# Designing a nanobody against mannitol-specific enzyme IIA

The target is the bacterial mannitol-specific phosphotransferase enzyme IIA component.

Target sequence: MENIRIGLSSVSKEDAIRMAGQILVDSGYAGVEYIDAMLQREADLSTYIGNGTAIPHGVSEAKKAIIKTGICILQFPDGIDYGDEKVYLMIGIAGVGNEHLLILSNLAEILEDESKVLDLRTTTDIDFVYKQFTNQ

Starting nanobody, numbered sequentially along its chain: QVQLQESGGGLVQAGGSLRLSCAASGSISSINQYGWYRQAPGKEREFVAAILSDGITLYRDSVKGRFTISRDNAKNTVYLQMNSLKPEDTAVYYCAAGDIDLPLAVDYWGQGTQVTVSS

The two are predicted to dock like this:
Amino acid sequence: MENIRIGLSSVSKEDAIRMAGQILVDSGYAGVEYIDAMLQREADLSTYIGNGTAIPHGVSEAKKAIIKTGICILQFPDGIDYGDEKVYLMIGIAGVGNEHLLILSNLAEILEDESKVLDLRTTTDIDFVYKQFTNQ
Amino acid sequence: QVQLQESGGGLVQAGGSLRLSCAASGSISSINQYGWYRQAPGKEREFVAAILSDGITLYRDSVKGRFTISRDNAKNTVYLQMNSLKPEDTAVYYCAAGDIDLPLAVDYWGQGTQVTVSS
Repeated sequence: MENIRIGLSSVSKEDAIRMAGQILVDSGYAGVEYIDAMLQREADLSTYIGNGTAIPHGVSEAKKAIIKTGICILQFPDGIDYGDEKVYLMIGIAGVGNEHLLILSNLAEILEDESKVLDLRTTTDIDFVYKQFTNQ
Repeated sequence: QVQLQESGGGLVQAGGSLRLSCAASGSISSINQYGWYRQAPGKEREFVAAILSDGITLYRDSVKGRFTISRDNAKNTVYLQMNSLKPEDTAVYYCAAGDIDLPLAVDYWGQGTQVTVSS
């Protein structure tokens, strides 16, 4: 199941990615070596995908560290610095199974609607966040 | 083992249109997503658009409504229709592909095609 953390204090990009990676490890989705793979991937090419959102993950070489597919969602209401951008929503990813395609479709719809992004970056309601990524 | 070949770039006036194509060949059965990226002189390569195996598309904010990514699985070809072009769209455009069905999870890059938008 997806892990959601809201109301997080702003930290460095690298520390935010470590937080996301640690959640994926603690949830049984990945081994600890996946965290460094996420950091290396972000250093190679930013995972910022627009509208205050990033999707840190490891690339194909990191597949051996994935135990099962899973994601986590982190909300930084005050934003974290991503170079010239600010990230308010971070979606950490340990692979993508068929069960995650709805979540990616909902992400695409959210990114097209600035008011939805604003709601997600400011909400204090975890259930609201969960419904936006898993519901119609 | 996977080769991506872009075409369709060129010089165009502001407000004009271009259609980029990317032909994929080689060991392409493992590819689950395609994308377009661009790099202007002196800037980092940036995400433009992605299309996933189920047809879900994602776009950078600055190109939404103007650019359309599509794919033709029978031809193993990905397209980027670029309308209402602006001088800030000037860049080398790269086709990208990945084994993982996730945007930005790029395993293979094309050589790039230049797009120049004059005012």

Every structure and every change in binding described here is predicted, not measured.

## I100->L/D101->L

The first candidate puts leucine at neighbouring positions in the binder's CDR3 loop, and predicted affinity falls. In the starting design, our baseline, I100 rests against target K63, while D101 grazes target V96, L101 and L104. The candidate cannot be placed reliably, so neither substitution can be singled out, and both are dropped.

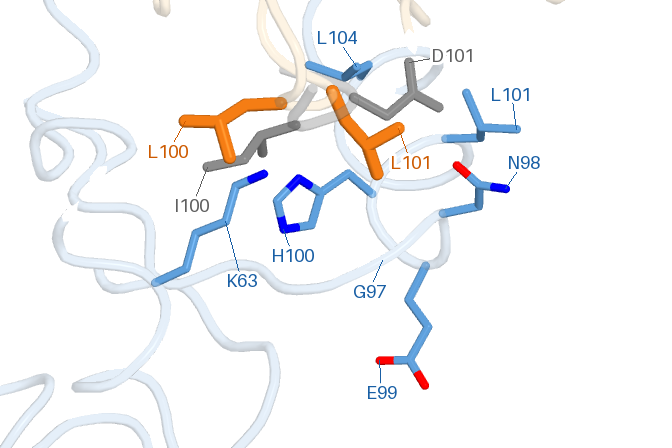
I100->L/D101->L near target K63, H100 and L101, with old side chains gray, new ones orange and target residues blue. The close-ups each come from a single predicted structure, whose polar contacts are dashed; the text follows the consensus of the predictions, so the two can differ.

## L58->F/L104->Q

Predicted affinity falls with L58->F in CDR2 and L104->Q in CDR3. Binder L58 touches target A108; binder L104 lies against target T47, I49 and I55 and hydrogen-bonds through its backbone to target R41. Polar glutamine may suit that largely nonpolar patch poorly, though no dependable pose emerges to show it. The baseline stays.

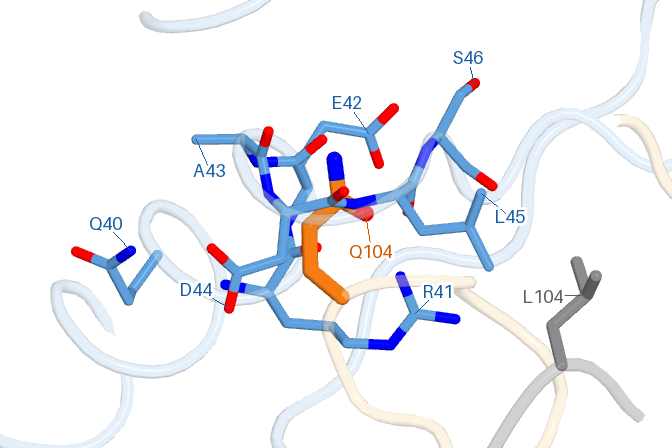
L104->Q laid onto the baseline pose, near target R41, D44 and L45.

## T57->V/D107->P

With T57->V/D107->P, predicted affinity falls, and the pair is discarded. Binder T57 only brushes target A108, whereas binder D107 hydrogen-bonds to target S60. Proline cannot supply that side-chain bond and restricts the backbone. Either effect could matter, but the candidate's placement is uncertain.

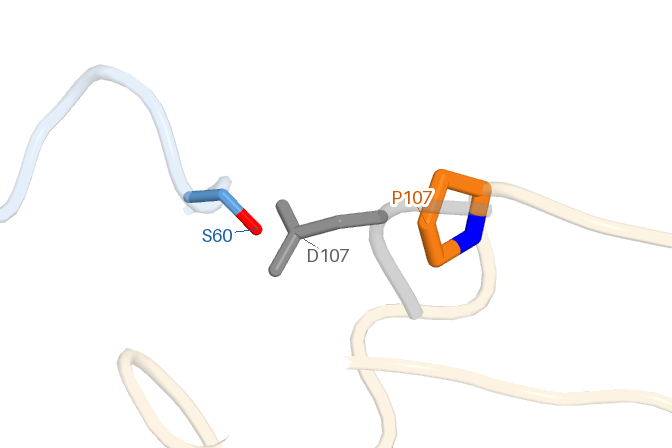
D107->P beside target S60.

## D99->N/D101->N

Turning two CDR3 aspartates into asparagines lowers predicted affinity. Binder D99 skims target S60, and D101 is only marginally in contact, so the old contacts explain little and the new ones are unresolved. Asparagine keeps roughly the same shape, which suggests that charge or hydrogen bonding matters here. Both aspartates remain.

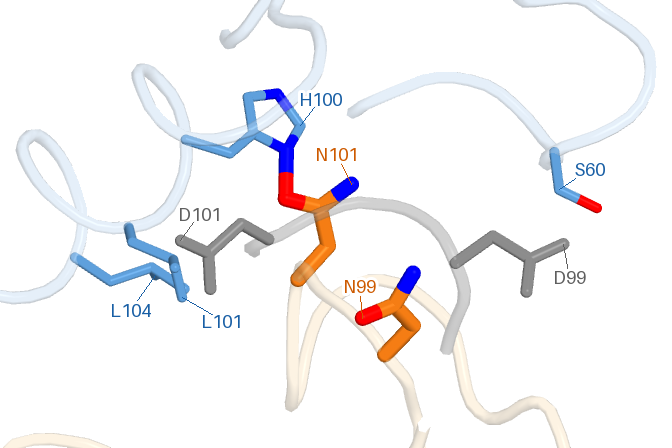
D99->N/D101->N with target S60, H100, L101 and L104.

## L104->Y

Made alone, L104->Y causes predicted affinity to fall and is not kept. Leucine fits against target T47, I49 and I55, but tyrosine leaves no trustworthy pose. Here the loss belongs to a single substitution: the rigid ring may be too bulky, or its hydroxyl too polar, for this site.

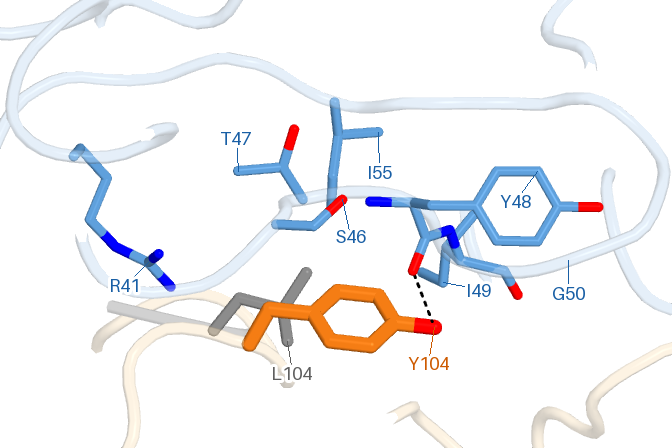
L104->Y among target R41, T47, I49 and I55.

## D54->I/L58->F

Predicted affinity holds about steady when CDR2 takes D54->I/L58->F. Binder I54 settles against target L101, which aspartate hardly reaches, and F58 extends beyond target A108 to I49 and L104.

The pose shifts, adding contacts that include a hydrogen bond from the binder's I100 backbone to target H100. However, binder L102 loses target I93 and binder L104 loses target T47. Gains and losses seem to cancel, and the baseline is unchanged.

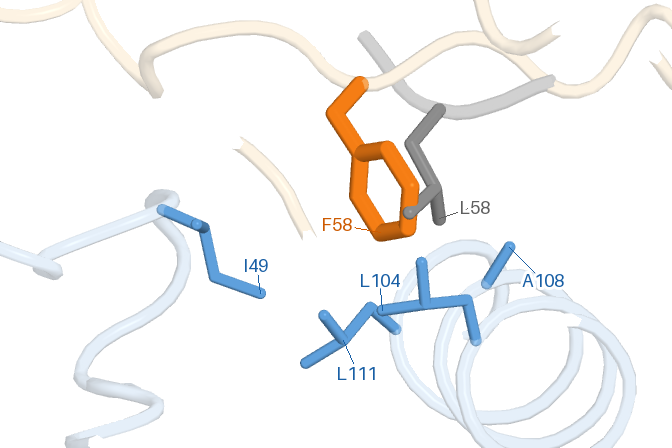
L58->F with target I49, L104, A108 and L111.

## L58->Q/L104->E

This candidate trades two leucines for glutamine and glutamate, and predicted affinity falls. Both leucines meet mostly nonpolar surfaces: target A108 for binder position 58, and target T47, I49 and I55 for position 104. Burying polar groups there probably costs more than nearby target R41 could repay, although the new pose is undetermined. Neither is retained.

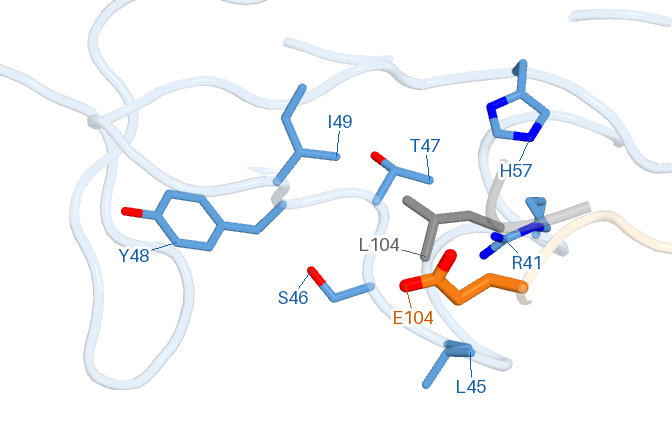
L104->E near target R41, T47, I49 and H57.

## I100->R/L104->G

Predicted affinity rises with I100->R/L104->G, which becomes the baseline. Where I100 leaned on target K63, R100 hydrogen-bonds to the backbone of target G58. Binder G104 gives up leucine's packing but keeps the backbone bond to target R41.

Elsewhere, binder D101 gains a backbone-to-backbone hydrogen bond with target G97, and binder L52 and D61 reach target L101 and G50, respectively. Glycine may free the loop to settle while arginine anchors it, but their contributions cannot be separated.

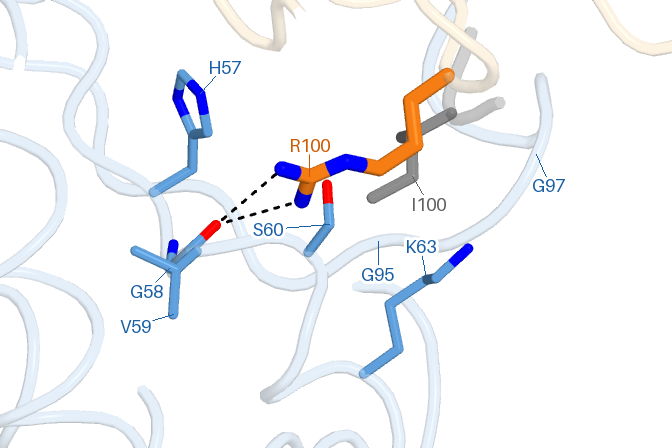
I100->R with target G58, S60, K63 and G97.

## D54->S/L102->I

Adding D54->S/L102->I brings a large rise in predicted affinity, and both substitutions join the baseline. Binder S54 only grazes target L101, against which D54 had come to rest. Binder I102 keeps target H57 and I93 but gives up leucine's contacts with target H100 and L104.

In the binder's framework, R60 gains packing with target Y48, while K64 loses its bond to the backbone of target L111. These contacts do not explain so large a gain. Isoleucine branches close to the backbone and might favor a useful loop shape.

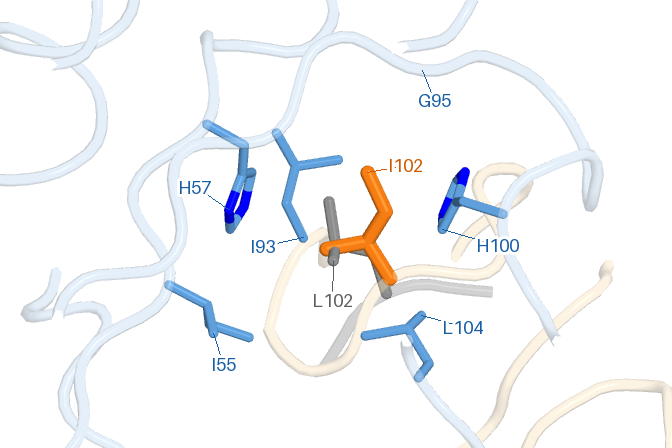
L102->I among target H57, I93, H100 and L104.

## Y59->V/D101->L

Predicted affinity falls sharply with Y59->V/D101->L, and the baseline stands. Binder Y59 has only glancing contact with target I49 and E112, whereas D101 now bonds to target G97 and lies against N98 and L101. That bond uses backbone atoms, so leucine could in principle keep it. No reliable pose results, perhaps because aspartate helps hold the loop in shape.

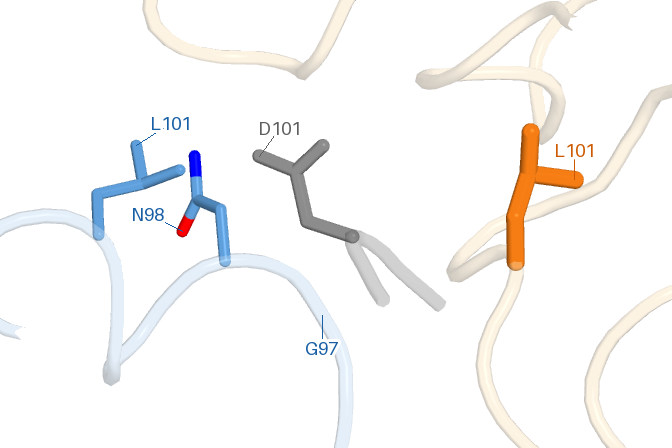
D101->L laid onto the baseline pose, beside target G97, N98 and L101.

## D101->S/G104->D

The CDR3 pair D101->S/G104->D produces a large fall in predicted affinity and is set aside. Both positions make backbone hydrogen bonds in the baseline, to target G97 and R41 respectively, and the candidate has no clear placement. Serine may fail to reproduce aspartate's interactions, while aspartate at 104 may bring charge too near the nonpolar patch that leucine once covered.

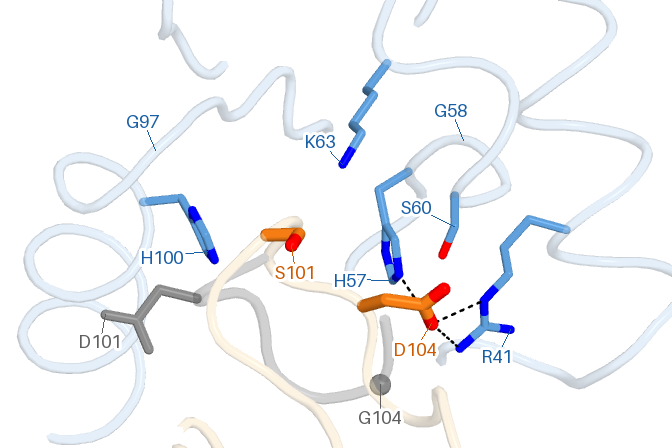
D101->S/G104->D with target R41, H57, G97 and H100.

## L52->Y/L58->W

When two CDR2 leucines become tyrosine and tryptophan, predicted affinity falls steeply. Binder Y52 loses leucine's contact with target L104 and finds no stable replacement. Binder W58 spreads from target A108 onto I49, L104, L107 and L111. Touching more surface need not mean fitting better: tryptophan may crowd its neighbours, or tyrosine's hydroxyl may resist burial. The baseline keeps both leucines.

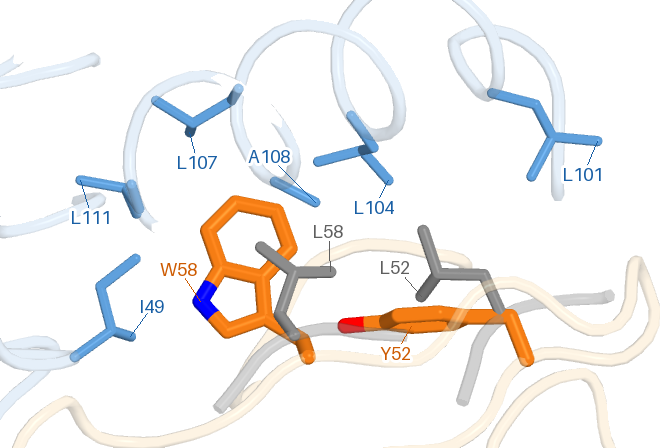
L52->Y/L58->W with target I49, L104, L107, A108 and L111.

## Y59->W/P103->R

Predicted affinity falls far below the baseline with Y59->W/P103->R, so neither is adopted. Binder Y59 is peripheral, but P103 sits against target I55 and L104. Arginine replaces a compact, rigid ring with a long, charged chain, a plausible mismatch for those hydrophobic partners. Without a credible pose, tryptophan cannot be cleared either.

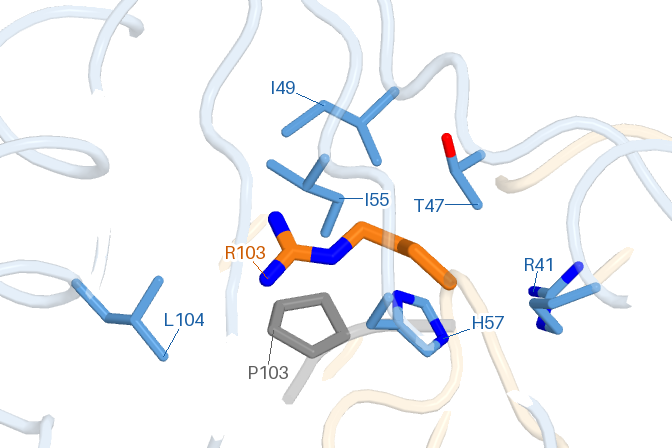
P103->R laid onto the baseline pose, near target R41, I55 and L104.

## I56->V

Trimming a carbon with I56->V leaves predicted affinity essentially level. The side chain's contact moves from target S105 to A108, while binder L58 moves from target A108 to E112. Binder D61 and D101 lose packing with target N51 and N98, respectively. The interface appears to absorb this rearrangement without benefit, and I56 stays.

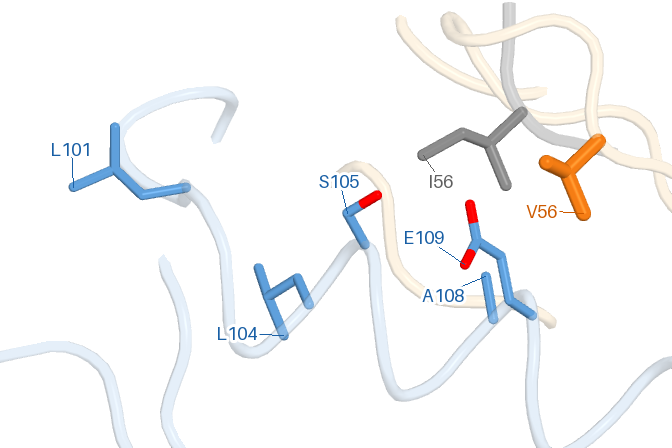
I56->V beside target L104, S105 and A108.

## R100->N/D101->L

With R100->N/D101->L, predicted affinity falls heavily, and the baseline is retained. Binder R100 bonds to the backbone of target G58 and rests on K63, while D101 engages target G97, N98 and L101. Asparagine may lack arginine's reach, and leucine may unsettle the adjoining backbone, but the modelled complex is too uncertain to tell.

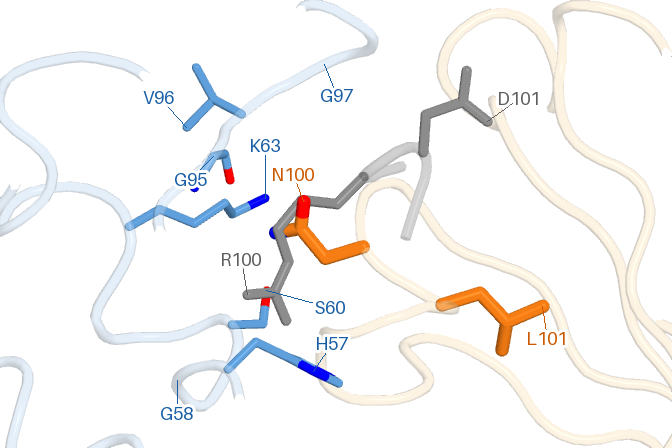
R100->N/D101->L laid onto the baseline pose, near target G58, K63 and G97.

## L52->F

The single substitution L52->F raises predicted affinity and is carried forward. Like leucine, phenylalanine lies against target L104, and its flat ring may cover that side chain better. Elsewhere, binder I56 reaches target L104, binder D101 hydrogen-bonds to target H100, and binder K43 forms a salt bridge with target D84. An aromatic ring is evidently tolerated here, so the loss with L52->Y/L58->W more likely reflects the hydroxyl, the tryptophan or their combination.

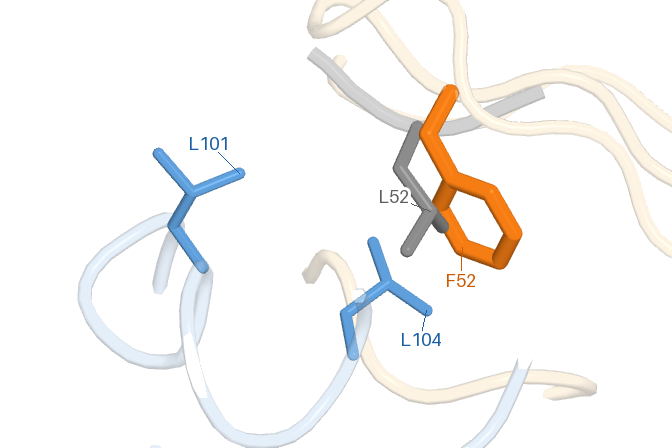
L52->F beside target L101 and L104.

## The resulting design

The best design carries L52->F/D54->S/I100->R/L102->I/L104->G. Its predicted affinity is far above that of the start, and its interface is modelled with confidence.

Final sequence: QVQLQESGGGLVQAGGSLRLSCAASGSISSINQYGWYRQAPGKEREFVAAIFSSGITLYRDSVKGRFTISRDNAKNTVYLQMNSLKPEDTAVYYCAAGDRDIPGAVDYWGQGTQVTVSS

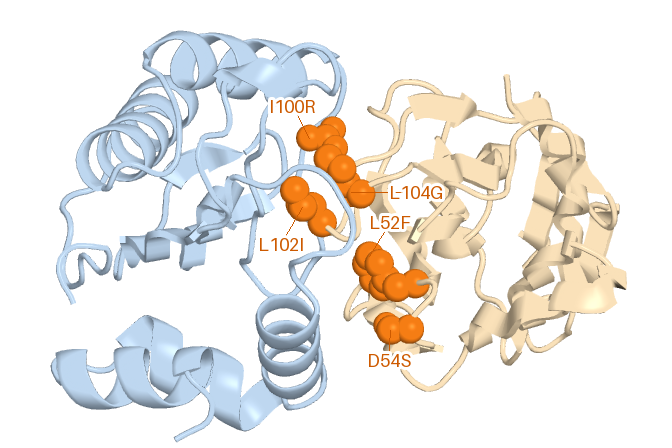
The whole final complex, with the target pale blue, the binder pale orange and side chains that differ from the start as orange spheres.

## What this target wants from a binder

The predictions favor a CDR3 that combines backbone hydrogen bonds with compact hydrophobic packing. Long, polar R100 reaches target G58, and D101 bonds to target G97 and H100. Nonpolar I102 meets target H57 and I93, P103 covers target I55, L104 and L107, and tiny G104 offers its backbone to target R41.

In CDR2, they favor hydrophobic side chains along the target helix from L104 to L111: phenylalanine at 52, isoleucine or valine at 56, and leucine at 58. Serine at 54 accompanies a large gain, although it is never tested apart from I102.

The framework contributes too, though no candidate varies it. Binder Y37, R45 and W109 surround target L45, binder F47 meets target I49, and binder K43 and R60 form salt bridges with target D84 and E85, respectively.

The predictions disfavor tyrosine at binder position 104 and, in paired substitutions, glutamine or an acidic residue there. Every candidate that replaces D101 loses predicted affinity, though each also carries another substitution. With the same caveat, they argue against arginine at 103, proline at 107, and glutamine or tryptophan at 58.